Mutations in a minibinder against Bacillaceae RNA polymerase subunit sigma-24

Target sequence: MNVEKLIETHRPRMERTIRKIIKNPSLADDIIQDASIKIFRYFSDSTRTLPENMEAWITILSKNTAYDHLRKLKRTQDAVSHASEEVKRQGSMESETPERAFLSKEMMLEVKEVFQSLDQETKNILILRNQGHSYDEIASLLNITLAKVKTRVFRGRKKLLEALKSKGVL

Starting binder: DDDDDDDEDEEQLEQIASLIFAKLRKKGFSREAAKEILRRLMRVFGGLLGFSPAMVDYIIDKVANR

Computed backbone of the complex, before any changes:
């Protein structure tokens, strides 16, 4: 098996998938290279065979690689902020945490109830968008028009934002 | 064309996050407390609104660190 040719055949899908998630071009290039290394390592094991749906496999690998890098970046930022927050938390944490938790839980429950009241098609569209699917991908997955996807996203978001506004969050 | 969808989502999310952060600050929360509250709210609300977790985390840090 020529793993390098396999990578190059599927590179356009890998790049498209990663650039949808990662807007910084330099970071996207690093992640594309990391995904290529993962593909090379996976298929260089002589016990591996090609997946039946290679394009789906590439898409999943690419999304996971991109999200793993974003989680690592968040962890690094949180470590720096956590060290700063650790000092501040020690000074004021006990007095603010229960009040914040109470306020957040009540508002979250009410907005979650508004989300649950949305029709199932709208909920499915918002869930798929949260998972990183494009509007075109969602339209294809649900067998509906792109215009319907956009309308449902707009309506669903409007209802949720109105709920946030009514609760004083906005 | 798919990139346009993400760009529109980033702009909308930034507007939403900025409004919430400003309201929390007006209520008297410190910058750090407002950031923490905003992060917790948007972990749930951002998902319910259909924003990706990575975009939510990035935008909140951007808004709170201004």
């Amino acid at each position: 098996m020529n793993v390098e040719k396999l990578i190059e055949t599927h590179r356009p899908r890998m790049e498209r998938t990663i650039r949808k998630i990662i807007k910084n071009p330099s970071l996207a290039d690093d992640i594309i290279q990391d995904a290529s290394i993962k593909i090379f390592r996976y298929f260089s094991d002589s016990t591996r065979t090609l997946p039946e749906n290679m394009e789906a496999w590439i898409t999943i690998l690419s999304k996971n690689t991109a999200y793993d890098h974003l989680r690592k970046l968040k962890r690094t930022q949180d470590a720096v902020s956590h060290a700063s927050e650790e000092v501040k938390r020690q000074g004021s944490m006990e007095s603010e945490t229960p009040e914040r938790a109470f306020l957040s839980k009540e508002m979250m429950l009410e907005v979650k109830e508004v989300f649950q009241s949305l029709d199932q098609e709208t909920k499915n569209i918002l869930i798929l968008r949260n998972q990183g699917h494009s509007y075109d991908e969602i339209a294809s997955l649900l067998n509906i028009t792109l215009a319907k996807v956009k309308t449902r996203v707009f309506r669903g978001r409007k209802k949720l934002l109105e709920a946030l506004k009514s609760k004083g969050v906005l | 064309d798919d990139d346009d969808d993400d760009d529109e989502d980033e702009e909308q999310l930034e507007q939403i996050a900025s409004l919430i952060f400003a309201k929390l600050r007006k209520k008297g929360f410190s910058r750090e407390a407002a950031k923490e509250i905003l992060r917790r709210l948007m972990r749930v609300f951002g998902g319910l609104l259909g924003f990706s977790p990575a975009m939510v985390d990035y935008i909140i840090d951007k808004v709170a660190n201004r």

All structures here were modelled, and every binding outcome is a prediction drawn from them, not a measurement.

S52P/D57E, applied to the starting binder, yielded a tighter predicted binder and was carried forward. In the binder's loop, Ser52 had only grazed the target, whereas Pro52 rested against target Gly132 and may have stiffened the turn. Position 57, in the third helix, made no lasting contact either way. Neither mutation was tested alone.

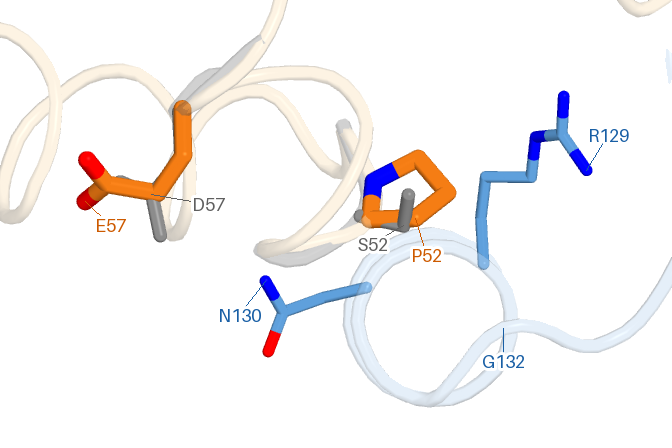
S52P/D57E near target Arg129, Asn130 and Gly132, with old side chains gray, new ones orange and target residues blue. In every panel, a dashed line is a polar contact in that particular model; the discussion ignores those that don't recur across predictions.

With D5W/L19I, the predicted hold on the target was essentially unchanged, and the candidate was not kept. In the first helix, Trp5 traded a salt bridge to target Lys150 and contact with Tyr135 for packing against Lys63, while Ile19 settled against target Leu170. The binder shifted, and gains may have offset losses.

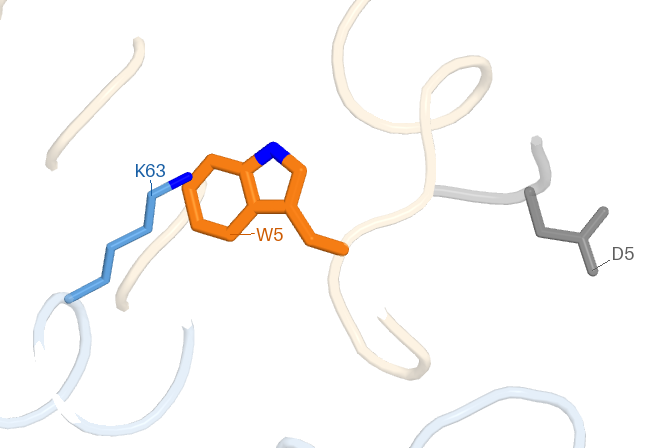
D5W beside target Lys63.

Predicted affinity after L49R/M55F was sharply reduced. Leu49, ending the second helix, had nestled against target Arg157, Leu160 and Leu161. Arg49 left that site and only brushed Gln131, while Phe55 met target Tyr67 in a shifted pose. A positive charge probably suited neither the leucines nor Arg157.

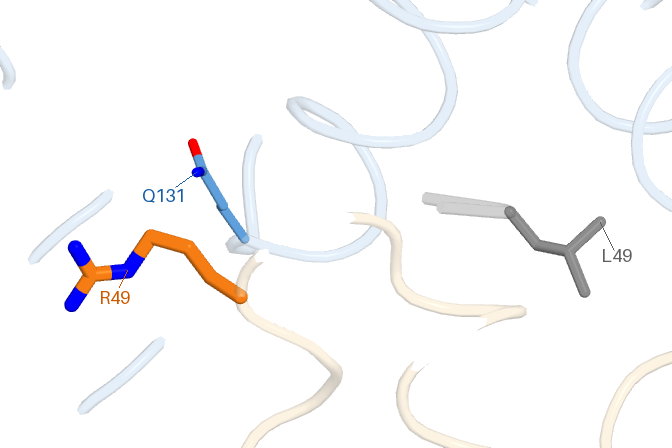
L49R near target Gln131.

L24A/F29L/F51L yielded a much looser predicted binder. Ala24 still touched target Phe102, and Leu29 added it to its contact with Pro98. Leu51 kept the loop's backbone hydrogen bond to target Asn130 but lost the packing of Phe51 against Arg157. An aromatic ring suits arginine, making that loss a plausible cause.

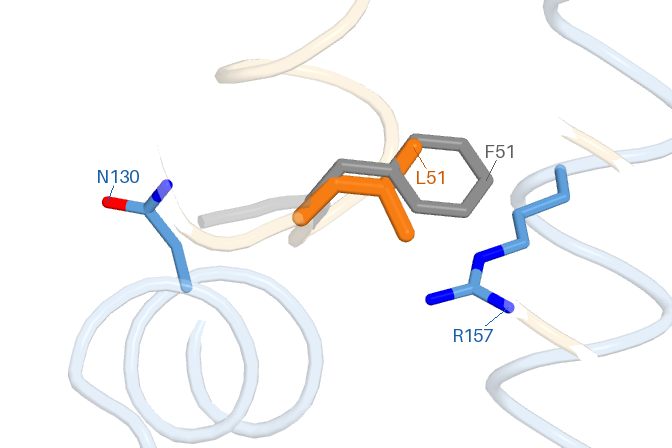
F51L with target Asn130 and Arg157.

With K23R/L49M/P52K, the modelled hold stayed about level, and the best design so far stood. Met49, nonpolar like leucine, preserved the contacts with target Arg157, Leu160 and Leu161, and Lys52 still lay against Gly132. Arg23 touched target Leu170 but lacked the hydrogen bonds Lys23 had made to the backbone there and at Gly168.

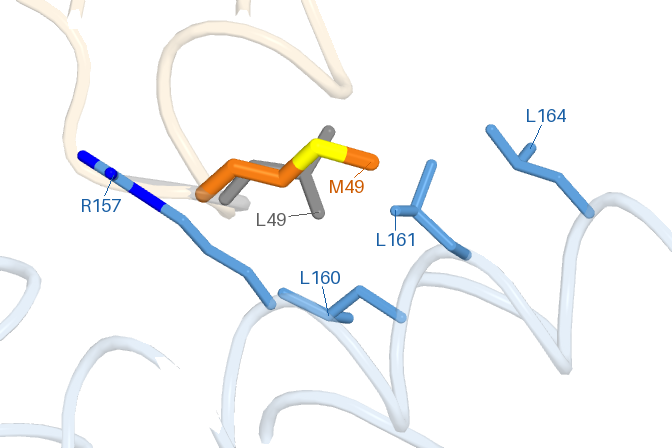
L49M among target Arg157, Leu160, Leu161 and Leu164.

Predicted affinity after F29K/L49E/P52S fell steeply, and no reliable binding arrangement emerged. Phe29 had lain against target Pro98, and Ser52 merely restored the starting residue. The likeliest liability was Glu49, which offered a charge to the target's leucine patch.

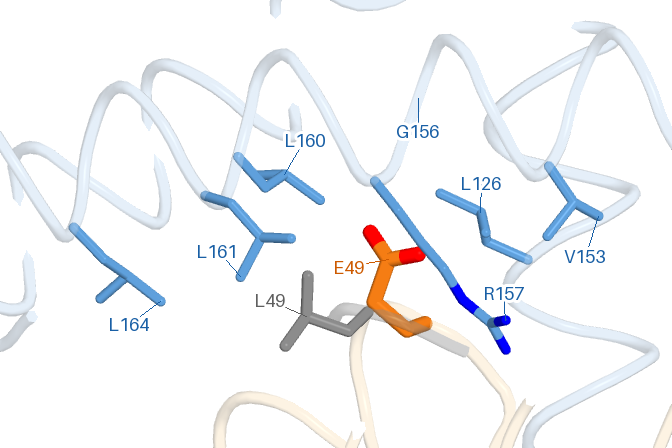
L49E laid onto the earlier pose, near target Leu126, Arg157, Leu160 and Leu161.

L19F/F29Y/F45M gave a looser predicted binder. In the second helix, Phe45 had spanned target Val111, Leu164 and Val169, but Met45 retained only Leu164. Tyr29 left target Pro98, and Phe19 remained marginal beside Leu170. Thinner hydrophobic packing may explain the decline.

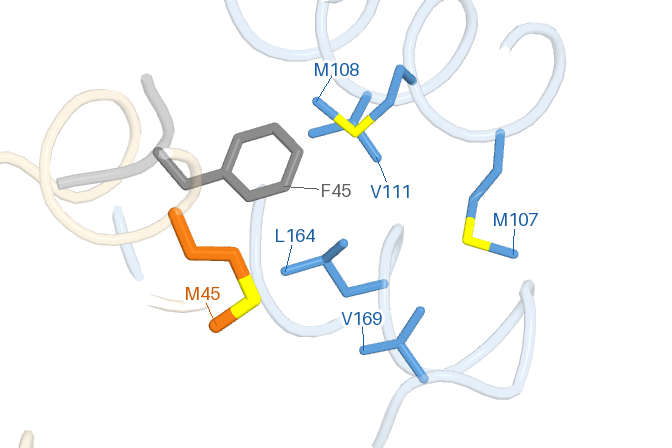
F45M near target Val111, Leu164 and Val169.

With L19F/I20Q, the predicted hold loosened. Ile20 had covered target Val169 and Leu170, whereas polar Gln20 reached only Leu170, probably a poorer match for these nonpolar neighbors. Phe19 found no stable partner and the binder shifted. Since L19F also appeared in the previous candidate, it could have contributed to both declines.

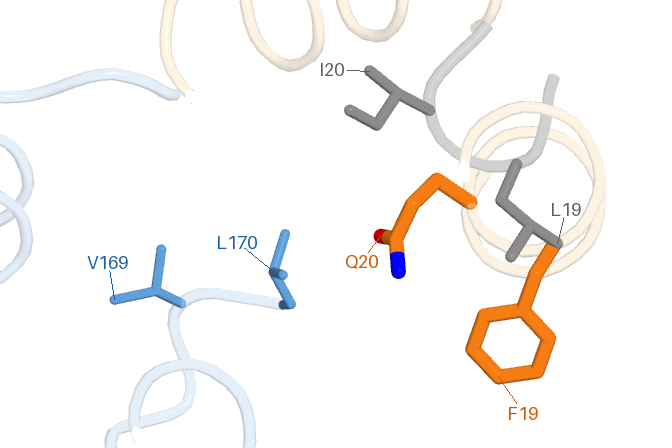
L19F/I20Q beside target Val169 and Leu170.

Predicted affinity after I16V/V44I/P52I was about the same, so these mutations were set aside. Val16, Ile44 and Ile52 kept their predecessors' contacts with target Leu161, Met108 and Gly132, respectively. These sites appeared to tolerate modest nonpolar substitutions.

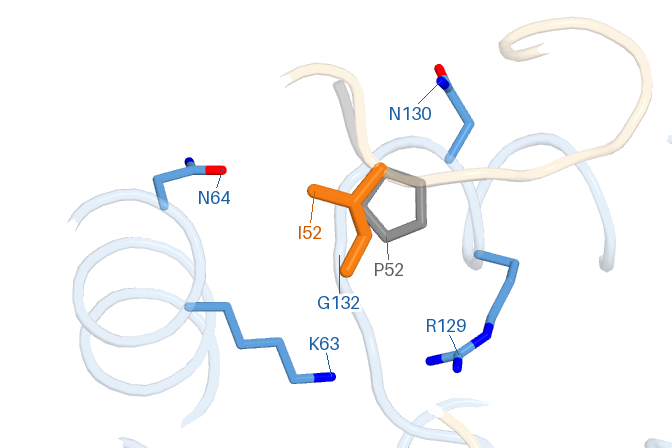
P52I near target Arg129, Asn130 and Gly132.

D9S/L49K/P52D yielded a far looser predicted binder, with no dependable pose. Ser9 removed the charge with which Asp9 had paired with target Arg129 and Arg157, Lys49 put a charge at the leucine patch, and Asp52 replaced the proline beside target Gly132. Their shares of the loss could not be separated.

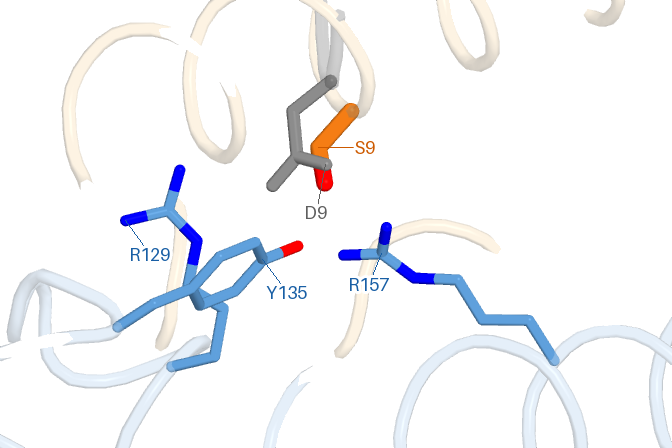
D9S laid onto the earlier pose, with target Arg129, Tyr135 and Arg157.

With R40H/G50D, the predicted hold loosened greatly, and the complex could not be modelled with confidence. Arg40 had formed a salt bridge to target Glu99 and touched Leu103. The backbone of Gly50 had hydrogen-bonded to target Asn130 and Arg157, so an added side chain may have crowded or distorted this close-fitting loop.

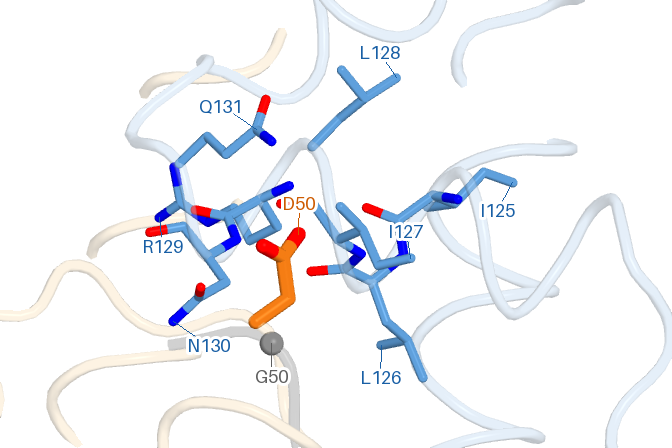
G50D laid onto the earlier pose, beside target Leu126, Arg129 and Asn130.

Predicted affinity after F45L/F51Q was much reduced. Leu45 kept target Val111 and Leu164 but lost Val169. Gln51, like Leu51 earlier, preserved the backbone bond to target Asn130 without packing against Arg157. The repeated pattern pointed toward the ring of Phe51, though neither candidate isolated it.

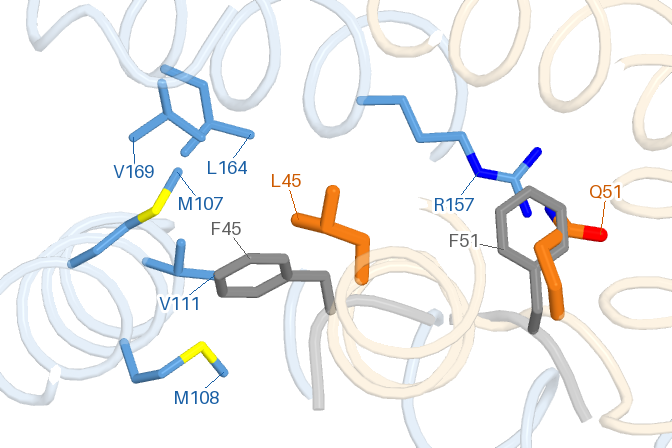
F45L/F51Q with target Val111, Arg157, Leu164 and Val169.

F29W/R40G/L41M produced a binder predicted to match the best design so far, and was not adopted. Met41 kept the contacts of Leu41 with target Phe102, Leu103 and Val169. Trp29 lost Pro98 on the target, and Gly40 lost the salt bridge to Glu99. Both interactions therefore looked dispensable, making G50D the stronger suspect in R40H/G50D.

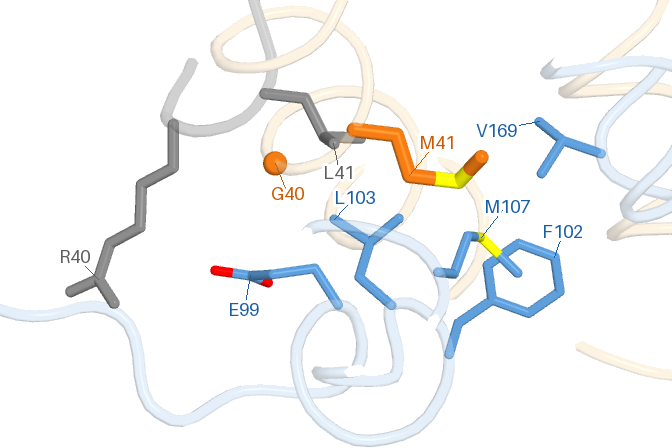
R40G/L41M near target Glu99, Phe102, Leu103 and Val169.

With D9W/G47T, the modelled hold loosened sharply. Trp9 lay against target Arg157, Lys158 and Leu161, but gave up the salt bridges of Asp9 and its hydrogen bond to Tyr135. Thr47 pressed against target Asn130, which Gly47 had only skimmed, and the binder moved. Lost charge pairing, crowding or both may have been responsible.

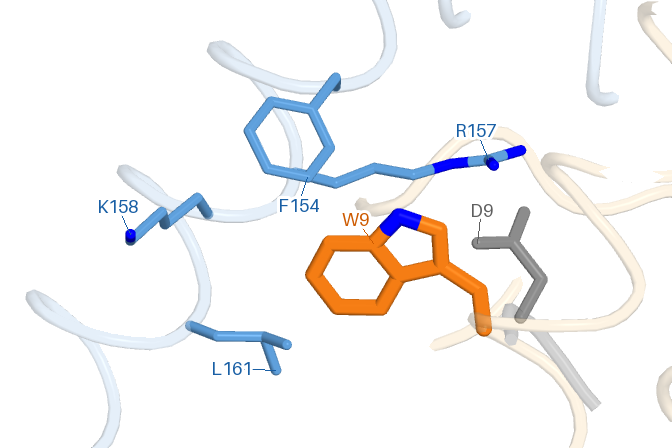
D9W against target Arg157, Lys158 and Leu161.

Predicted affinity after V44Y/G47A/L49M improved, and this candidate became the best design so far. Tyr44 kept the packing of Val44 against target Met108 and added a hydrogen bond to its backbone. Met49 extended the leucine contacts to target Leu164. Ala47 hardly touched the target but may have steadied the second helix. L49M had appeared earlier without a net gain, so the credit stayed with the combination.

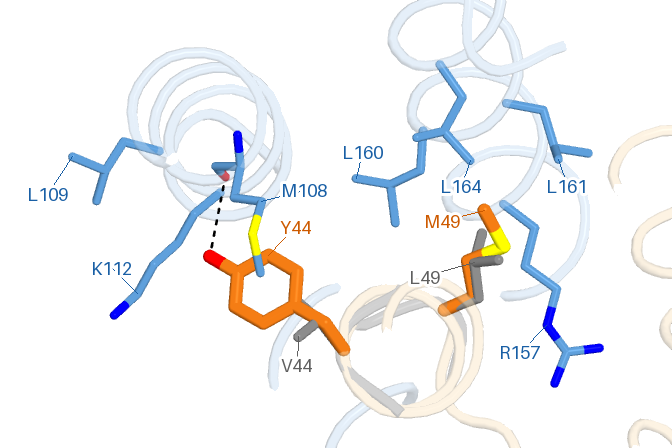
V44Y/L49M with target Met108, Arg157, Leu160, Leu161 and Leu164.

L19H/L48I/E57Q, applied to this new design, yielded a looser predicted binder. Leu48 had fitted against target Val111, Lys112 and Phe115. Ile48, which branches nearer the backbone, kept only Phe115 and gained Leu160, while neighboring Met49 lost its packing against target Arg157. His19 touched target Leu170 and Gln57 stayed free. Altered shape at position 48 was a plausible cause.

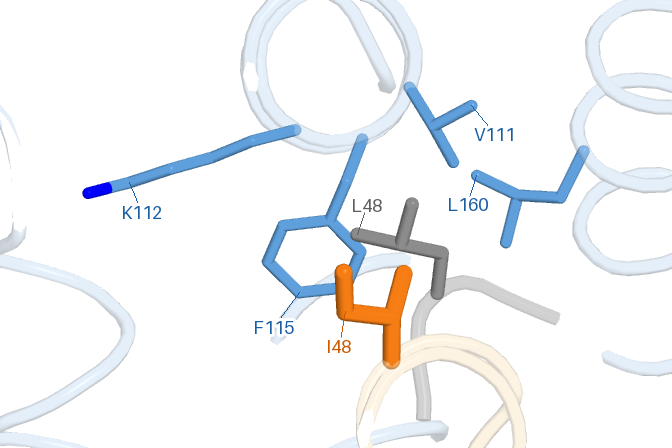
L48I among target Val111, Lys112, Phe115 and Leu160.

With D9E/L19Q, the predicted hold barely moved, and neither mutation was kept. Glu9 preserved the salt bridges to target Arg129 and Arg157 and the hydrogen bond to Tyr135, while Gln19 stayed peripheral. Set beside the serine and tryptophan candidates, this suggested that position 9 needed a negative charge more than a particular length.

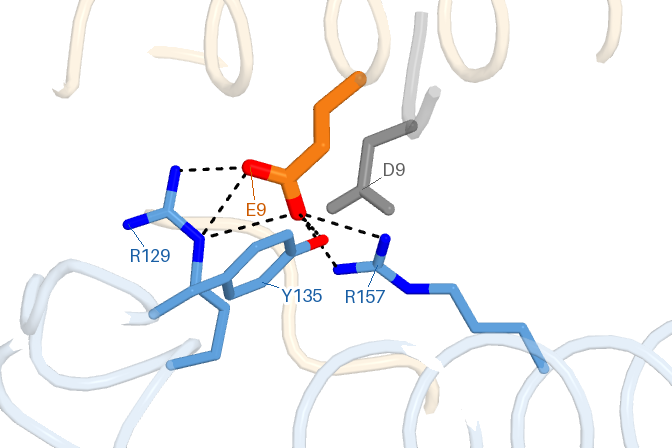
D9E with target Arg129, Tyr135 and Arg157.

Predicted affinity after L41A/F45L was roughly unchanged, leaving the best design so far in place. Ala41 largely withdrew from target Phe102 and Leu103, and Leu45 retained only Leu164. The binder shifted, bringing its Ile20 against target Phe102, but the contacts did not fully explain the tolerance. The result strengthened the suspicion that F51Q drove the loss in F45L/F51Q.

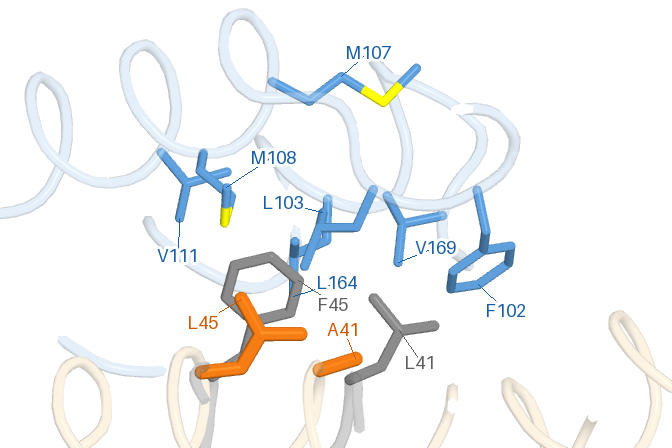
L41A/F45L near target Phe102, Leu103, Val111 and Leu164.

The best design overall carried V44Y/G47A/L49M/S52P/D57E. It had a confidently modelled interface and was predicted to bind more tightly than the starting binder.

Final binder: DDDDDDDEDEEQLEQIASLIFAKLRKKGFSREAAKEILRRLMRYFGALMGFPPAMVEYIIDKVANR

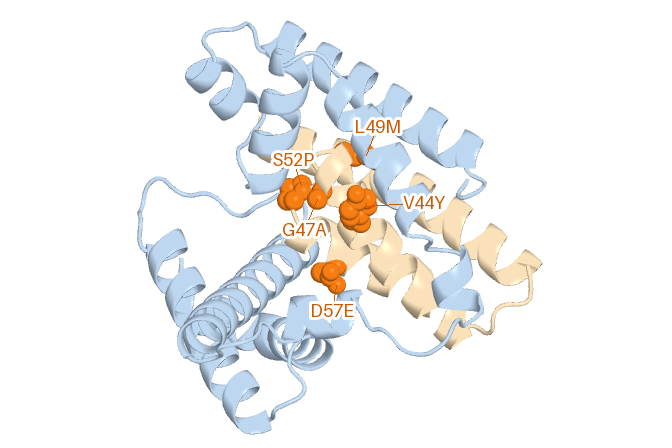
The final complex, with the target pale blue, the binder pale orange and side chains that differ from the start as orange spheres.

Although mutations were always tested in groups, the predictions favored a nonpolar core flanked by charge pairing and backbone hydrogen bonds. Binder position 49 did best with methionine or leucine against target Leu160 and Leu161. Leu48 suited target Val111 and Phe115, and Ile20 suited Val169 and Leu170. Position 9 favored aspartate or glutamate facing target Arg129 and Arg157. In the loop, the predictions favored Gly50 against target Asn130 and the ring of Phe51 against Arg157.

Tyr44, Ala47 and Pro52 belonged to the improved combinations, without individual proof of benefit, while binder positions 29, 40, 41 and 45 each tolerated some substitution. The changes to avoid, on these predictions, were a charge at 49, loss of the acid at 9, a side chain such as aspartate at 50 and loss of the aromatic ring at 51. Glutamine at 20, isoleucine at 48, threonine at 47 and ring-bearing residues at 19 also appeared only in candidates predicted to bind more weakly.